Designing a small helical binder against a carboxypeptidase regulatory-like domain protein

The target is the carboxypeptidase regulatory-like domain-containing protein from Lacipirellula parvula.

Target sequence: MKNLICKAPARRRTATWLIASGMLLGCGDGHPPLAPVSGVVTFGGKPVETGTIAFHQPGGRSAAGALGPGGAYKLTTFEAGDGALLGTHKVVIDAVRVSGGPPPAKSFADEIKQSQMPQTSAGPTVQRLVPENYASQTSTPLEAEVKSEDNVINFHLKK

Starting binder sequence, 82 residues: DVEDEALLEIIAMYSGYIKRRKRYIREIKGLLRNEGDSLSGAERRYLLRGLRFFYRKLRRDYRMRRRYRRRYERRQRAKAAQ

Predicted starting complex, target first:
């Protein structure tokens, strides 16, 4: 059987067992072809630094990533950073956060002092950071093609 | 779903505000009831102004929490209908 070849030489040297492990993972365990996908997202010229991006394809597993500093993202389908399935995807981007309102008072004394002062701020609200149409597969105008290479795909969202 | 997470977060924030406002209202009422004889007229007016303020904020906090709860519930019903 084939186990004699892989086991005997690799056990003697640490570099050899690392190479053998890599070859087994690279043998095409039948997983769909993926390609790395990264990029940046802006809205009105400003980076979208929170929220999610997802790539959807009929009959295929979706890829997703979080938006970070500078609007940067990297897609994951199965294992971190492995990208997306090849082909054309609909792209969904959504970002919503709680914002506004005064900072919390630290004590009863602080808050009762505030009661004696003019009121100048509203309470916190939910704020959409991108238009809602980008957040649904049925309404998104965004598409992207994932090719068999390292894909850098940027999105510049408009009102 | 990032909007659902934001809605749950803001609902929790307003719930915390409500709890704190109720505690401070109880504290002011306790001071007025238990130490009323030792309060100056100015001290009493200060506490009453604070009391009006906390009730006003409490009413707003309830209104805002109800608004965001309704928005969250509508979203859950819409998802269940799909």
């Amino acid at each position: 059987m084939k186990n004699l070849i892989c086991k005997a030489p690799a056990r003697r040297r640490t570099a050899t067992w690392l190479i053998a492990s890599g070859m087994l993972l690279g043998c095409g365990d039948g997983h769909p072809p993926l390609a790395p996908v990264s990029g940046v997202v802006t809205f009105g010229g400003k980076p979208v630094e929170t929220g999610t991006i997802a790539f959807h394809q009929p009959g295929g597993r979706s890829a997703a990533g979080a938006l970070g500093p500078g609007g940067a993202y990297k897609l994951t389908t199965f294992e971190a950073g492995d990208g997306a399935l090849l082909g054309t995807h609909k792209v969904v981007i959504d970002a919503v956060r709680v914002s506004g309102g005064p900072p919390p008072a630290k004590s009863f004394a602080d808050e009762i002092k505030q009661s004696q002062m003019p009121q100048t701020s509203a309470g916190p609200t939910v704020q959409r950071l991108v238009p809602e149409n980008y957040a649904s597969q049925t309404s998104t105008p965004l598409e992207a093609e994932v090719k068999s290479e390292d894909n850098v795909i940027n999105f510049h969202l408009k009102k | 779903d990032v909007e659902d997470e934001a809605l749950l977060e803001i609902i929790a924030m307003y719930s915390g505000y409500i709890k704190r406002r109720k505690r401070y209202i109880r504290e002011i009422k306790g001071l007025l009831r238990n130490e009323g004889d030792s309060l100056s007229g100015a001290e009493r007016r200060y506490l009453l102004r604070g009391l009006r303020f906390f009730y006003r904020k409490l009413r707003r906090d309830y209104r805002m929490r109800r608004r965001y709860r309704r928005r969250y519930e509508r979203r859950q019903r819409a998802k269940a209908a799909q």

Every structure and every verdict on binding given here was computed, and none was measured in an experiment.

The first variant, made from the starting binder as the first working design, carried four mutations: glutamine in place of Glu3, alanine in place of Ile10, phenylalanine in place of Tyr24 and lysine in place of Arg60. Together they are expected to reduce affinity greatly, and the working design stayed as it was. The first three positions lie on the binder's first helix, where Glu3 had formed a salt bridge with the target's Arg128, Ile10 had sat against the target's Val98, Pro124, Thr125 and Val126, and Tyr24 had lain on the target's Phe108 and Glu111. Arg60, on the second helix, had only grazed the target near Gly123. The variant's modelled complex was too uncertain to show new contacts. Trimming Ile10 to alanine probably removed useful hydrophobic surface, but the four effects cannot be separated.

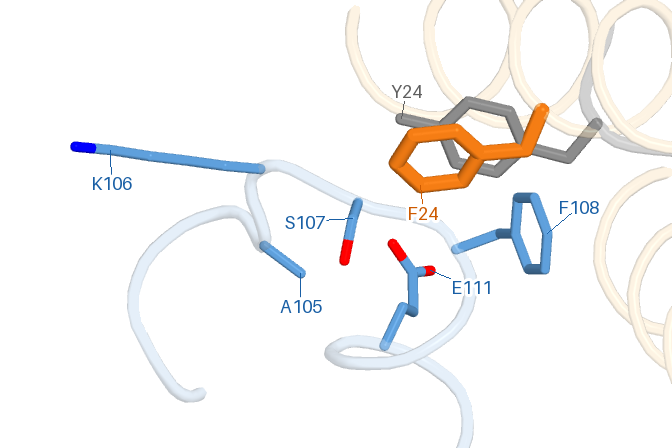
Phenylalanine (orange) in place of the binder's Tyr24 (gray), with the target's Ala105, Lys106, Ser107, Phe108 and Glu111 in blue. Dashes in these pictures mark polar contacts in a single prediction; some don't hold up in repeat predictions, and the text doesn't count them.

The next variant had a single mutation, glutamate in place of Ile10. It scored far below the working design, which was kept. Ile10 faces a largely hydrophobic patch of the target made by Val98, Pro124, Thr125 and Val126. With glutamate there, the model could no longer place the binder dependably. The likely reason is that a charged side chain is a poor partner for a surface of valines and proline.

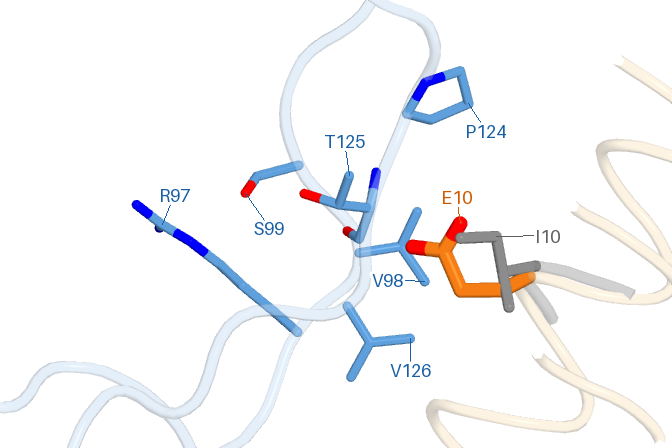
Glutamate in place of the binder's Ile10, laid onto the earlier design's pose, near the target's Arg97, Val98, Ser99, Pro124, Thr125 and Val126.

Isoleucine in place of Tyr68 came next, and it too is expected to reduce affinity by a wide margin, so the mutation was not kept. Tyr68 sits on the binder's second helix. It had rested against the target's Thr125 and Val126, and its side chain had made a hydrogen bond to the backbone of Val126. Isoleucine is hydrophobic but cannot form that hydrogen bond, which may be why no reliable placement emerged.

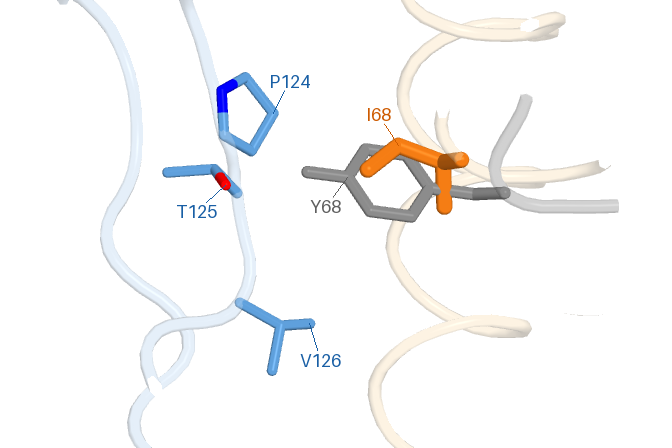
Isoleucine in place of the binder's Tyr68, near the target's Pro124, Thr125 and Val126.

At the same position, arginine in place of Tyr68 is expected to enhance affinity, and this variant became the working design. Arg68 gave up tyrosine's contacts with Thr125 and Val126 but made a hydrogen bond to the backbone of the target's Pro124. Elsewhere, the binder's Val2 gained contact with the target's Gly51, Ala6 with Val126 and Tyr17 with Pro102. In exchange, Glu3 lost its salt bridge with Arg128, Ile10 left Val126 and Met13 left Val98. Taken with the isoleucine result, this suggests that a side chain able to hydrogen bond to the target's backbone matters here more than a purely hydrophobic one.

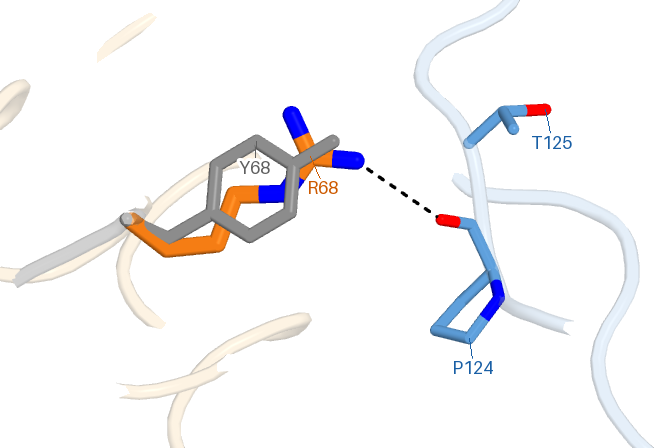
Arginine in place of the binder's Tyr68, with the old binder laid onto the new pose, near the target's Pro124 and Thr125.

The following variant combined isoleucine in place of Val2, glutamine in place of Glu3, lysine in place of Glu27 and isoleucine in place of Phe53. It scored below the working design, and none of the four mutations was carried forward. On the first helix, Ile2 kept valine's contacts with the target's Gly51, Asp94 and Val96, and Gln3 gained a hydrogen bond to Asp94. Lys27, however, made only slight contact with Phe108, which Glu27 had covered more fully. On the second helix, Phe53 had touched Ile112 and Ser115, while Ile53 met Ser115 and Gln116. Tyr24 also lost its hydrogen bond to the backbone of Ala105, and Leu31 lost its contact with Phe108. The weaker cover of the target's Phe108 may have contributed, though no single mutation can be blamed.

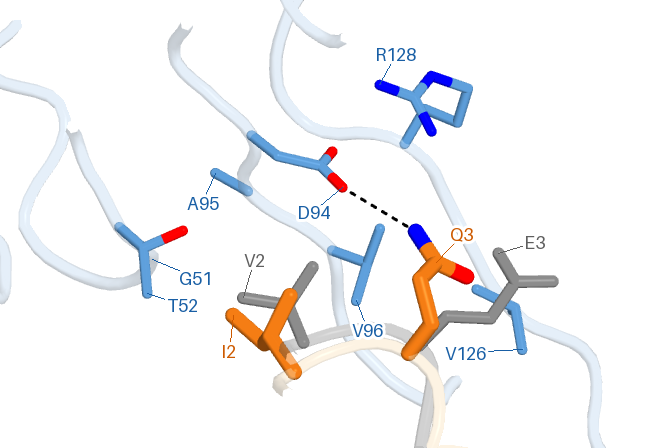
Isoleucine in place of the binder's Val2 and glutamine in place of Glu3, near the target's Gly51, Thr52, Asp94, Ala95, Val96, Val126 and Arg128.

Asparagine in place of Tyr17 was then tried alone, and its predicted affinity fell far below that of the working design, which remained unchanged. Tyr17, on the first helix, had lain against the target's Pro102 and Pro124. No trustworthy arrangement was found for the asparagine variant. Asparagine is smaller and more polar than tyrosine, so it probably offers too little hydrophobic surface to two prolines.

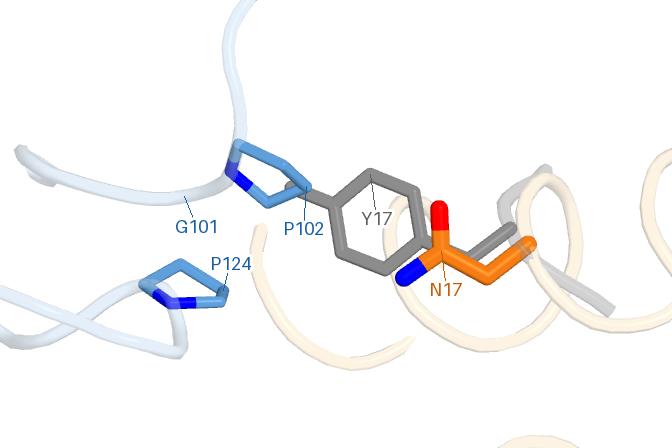
Asparagine in place of the binder's Tyr17, laid onto the earlier design's pose, near the target's Gly101, Pro102 and Pro124.

Another four-part variant put proline in place of Val2, phenylalanine in place of Tyr24, alanine in place of Gly30 and leucine in place of Phe53. The set is expected to reduce affinity, and the working design was retained. Pro2 lost contact with the target's Val96 while touching Thr52. Phe24 still covered Ser107, Phe108 and Glu111 but could not make tyrosine's hydrogen bond to the backbone of Ala105. Position 30 had no lasting contact before or after. Leu53 dropped Ile112 and met Gln116, keeping Ser115. The binder's Glu27 and Leu31 both came away from Phe108. Losing a hydrogen bond at position 24 may have hurt, but the variant does not isolate it.

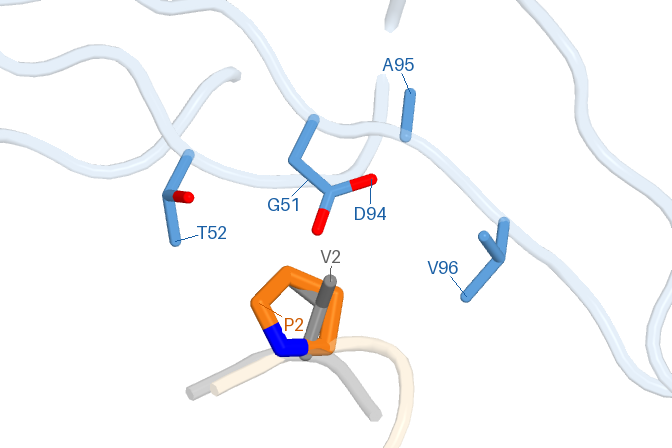
Proline in place of the binder's Val2, near the target's Gly51, Thr52, Asp94, Ala95 and Val96.

With histidine in place of Arg21, the design scored above its predecessor and took over as the working design. Arg21, on the first helix, had formed a salt bridge with the target's Glu111. His21 made a hydrogen bond to the same residue, and the binder's Lys57, on the second helix, gained a salt bridge with it. One plausible reading is that the smaller histidine left room for Lys57 to reach Glu111, so the acidic residue was still well satisfied.

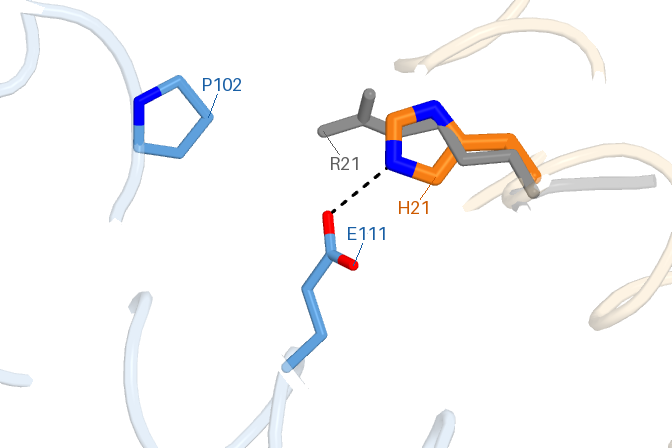
Histidine in place of the binder's Arg21, near the target's Pro102 and Glu111.

Proline in place of Glu9 is expected to reduce affinity severely, and it was not adopted. Glu9 sits within the first helix and had touched the target's Val98. After the mutation, the predicted complex lost its definition. Proline is a well-known helix breaker, so the damage probably lies in the helix that carries much of the interface rather than in the loss of one contact.

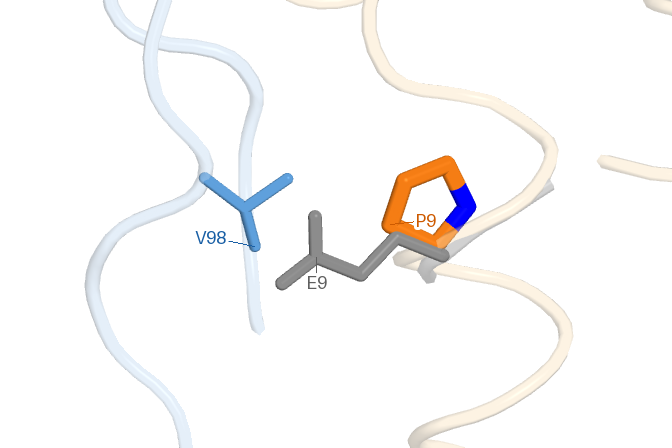
Proline in place of the binder's Glu9, laid onto the earlier design's pose, near the target's Val98.

A change on the second helix, glutamate in place of Phe53, scored far below the working design and was dropped. Here the binder still had a readable pose. Glu53 kept contact with the target's Ser115 but lost Ile112. His21 no longer hydrogen bonded to Glu111, Tyr24 left Ser107 and Leu47 left Phe108. Some contacts appeared, among them Ile28 against Ile112 and a hydrogen bond from Tyr46's own backbone to Gln116, but they did not compensate. A charged side chain is presumably a poor substitute for a hydrophobic one beside Ile112.

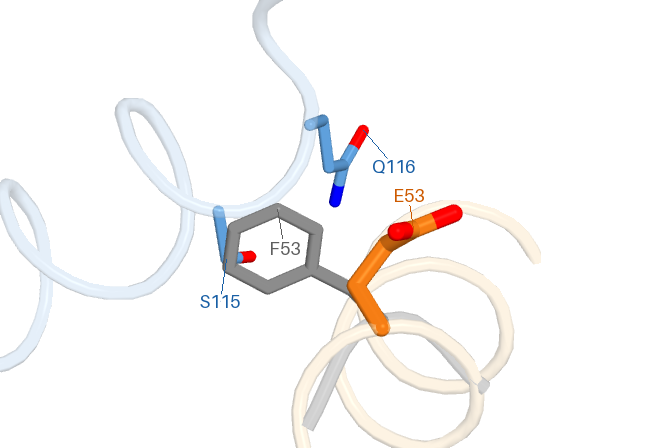
Glutamate in place of the binder's Phe53, with the old binder laid onto the new pose, near the target's Ser115 and Gln116.

Tyrosine in place of Phe54, one position along, is likewise expected to reduce affinity by a large amount, leaving the working design in place. Phe54 had lain against the target's Phe108, Glu111 and Ile112. The two side chains differ only by a hydroxyl group, yet the tyrosine variant yielded no dependable complex. That polar group may be unwelcome beside Phe108 and Ile112, although the contacts alone do not prove it.

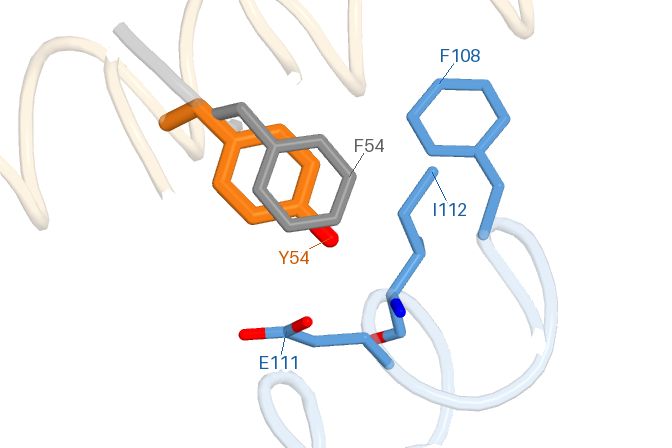
Tyrosine in place of the binder's Phe54, near the target's Phe108, Glu111 and Ile112.

Four mutations came together in the next variant: methionine in place of Leu7, glycine in place of Ala12, leucine in place of Met13 and leucine in place of Phe53. The combination is expected to enhance affinity, and all four were carried into the working design. Positions 7 and 12, on the first helix, had no lasting contact with the target before or after. Leu13 stayed against Pro124, as Met13 had. On the second helix, Leu53 kept Ile112 but gave up Ser115, to which Lys57 now made a hydrogen bond. Tyr24 gained a hydrogen bond to the backbone of Ser107. These new polar contacts may account for some of the gain, but which mutation brought it about remains unknown.

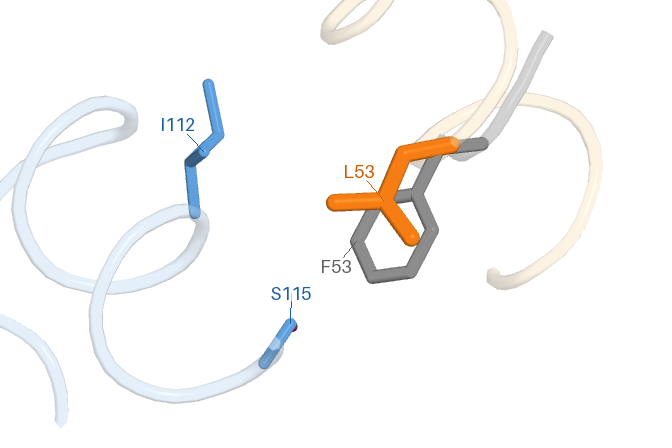
Leucine in place of the binder's Phe53, near the target's Ile112 and Ser115.

Alanine in place of Glu3 left the score essentially level with the working design, which was kept with its glutamate. Near the start of the first helix, Glu3 had formed a salt bridge with the target's Arg128. Alanine cannot do so and made no lasting contact at all. The prediction therefore suggests that this salt bridge adds little to binding.

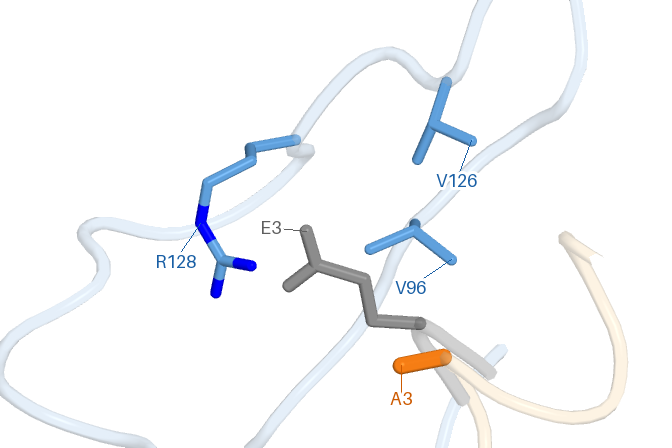
Alanine in place of the binder's Glu3, near the target's Val96, Val126 and Arg128.

Threonine in place of Arg75 produced no meaningful shift in predicted affinity, and arginine was retained. This residue, far along the second helix, had no lasting contact with the target in either form, which fits the flat result.

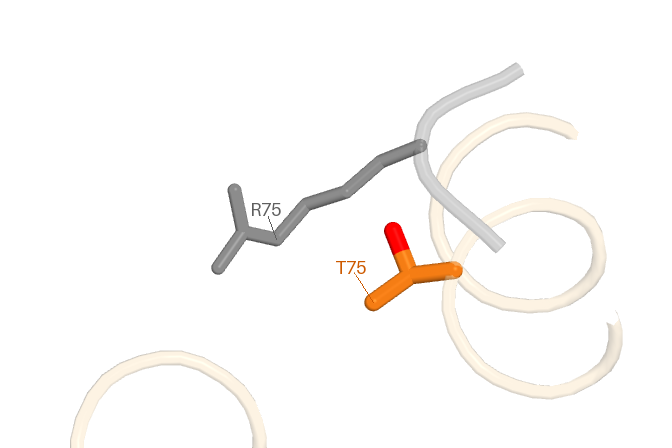
Threonine in place of the binder's Arg75, with no target residue close enough to be drawn.

Leucine in place of Tyr17 scored about level with the working design, and tyrosine stayed. Leu17 kept contact with the target's Pro102 but lost Pro124, while the neighboring Arg20 gained a hydrogen bond to the backbone of Pro103. Set beside the asparagine result, this suggests that the position needs a sizeable hydrophobic side chain but not necessarily an aromatic one.

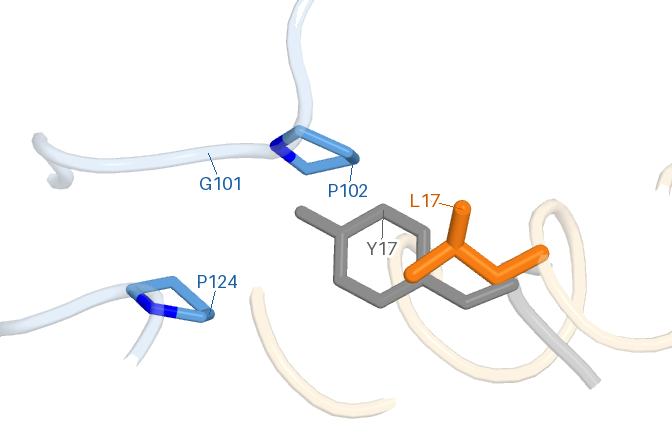
Leucine in place of the binder's Tyr17, near the target's Gly101, Pro102 and Pro124.

Phenylalanine in place of Val2 is expected to reduce affinity sharply, so valine was kept. Val2, at the start of the first helix, had touched the target's Gly51, Thr52, Asp94 and Val96. Phe2 held on to Gly51 and Thr52 only. The larger ring probably fits this site less well than compact valine.

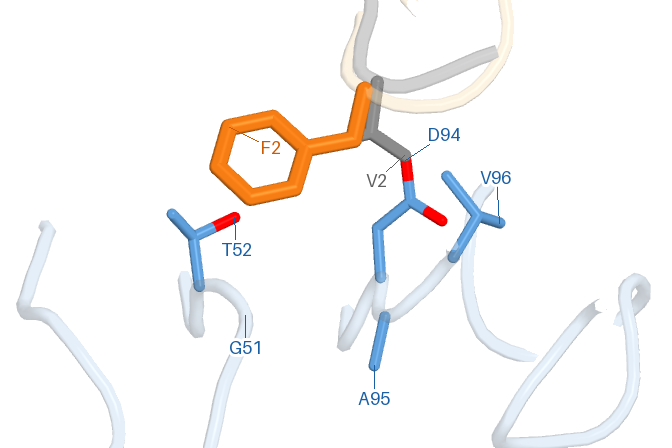
Phenylalanine in place of the binder's Val2, near the target's Gly51, Thr52, Asp94, Ala95 and Val96.

The best design overall was thus the working design holding arginine at position 68, histidine at 21, methionine at 7, glycine at 12 and leucine at 13 and 53. It is predicted to bind far better than the starting binder.

Best design sequence: DVEDEAMLEIIGLYSGYIKRHKRYIREIKGLLRNEGDSLSGAERRYLLRGLRLFYRKLRRDYRMRRRRRRRYERRQRAKAAQ

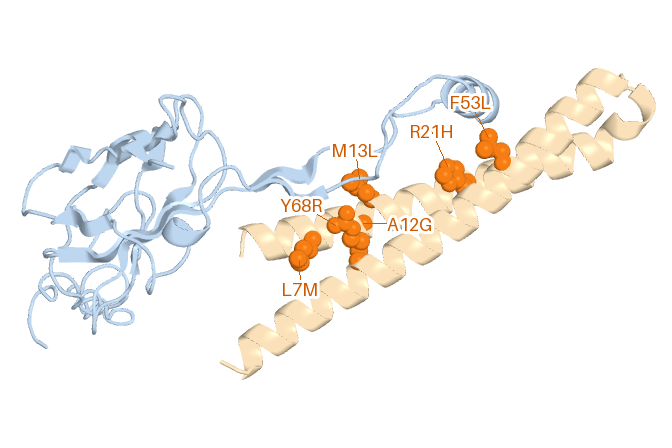
The whole complex of the best design, with the target in pale blue, the binder in pale orange and the side chains that differ from the start as orange spheres.

For this target, the predictions favor a binder whose first helix presents hydrophobic side chains to Val98, Pro102, Pro124 and Thr125. Ile10 should stay hydrophobic, since glutamate alone was strongly disfavored. Position 17 accepts tyrosine or leucine but not asparagine. Valine suits position 2: phenylalanine alone fared badly, while isoleucine and proline were tried only within losing groups. Proline is best kept out of the middle of this helix, as position 9 showed.

On the second helix, the predictions favor phenylalanine at position 54, against Phe108 and Ile112, and a hydrophobic residue at 53. Leucine at 53 appeared in both a losing and a winning group, so its own merit is unsettled, but glutamate there was clearly disfavored. Position 68 calls for a side chain that can hydrogen bond to the target's backbone, with arginine preferred to tyrosine and isoleucine avoided.

The target's Glu111 is best met by basic or hydrogen-bonding partners, here Arg20, His21 and Lys57. Tyrosine at 24 looks worth keeping, although phenylalanine was tested there only alongside other changes. Positions 3 and 75 appear tolerant, which leaves them open to changes made for other reasons.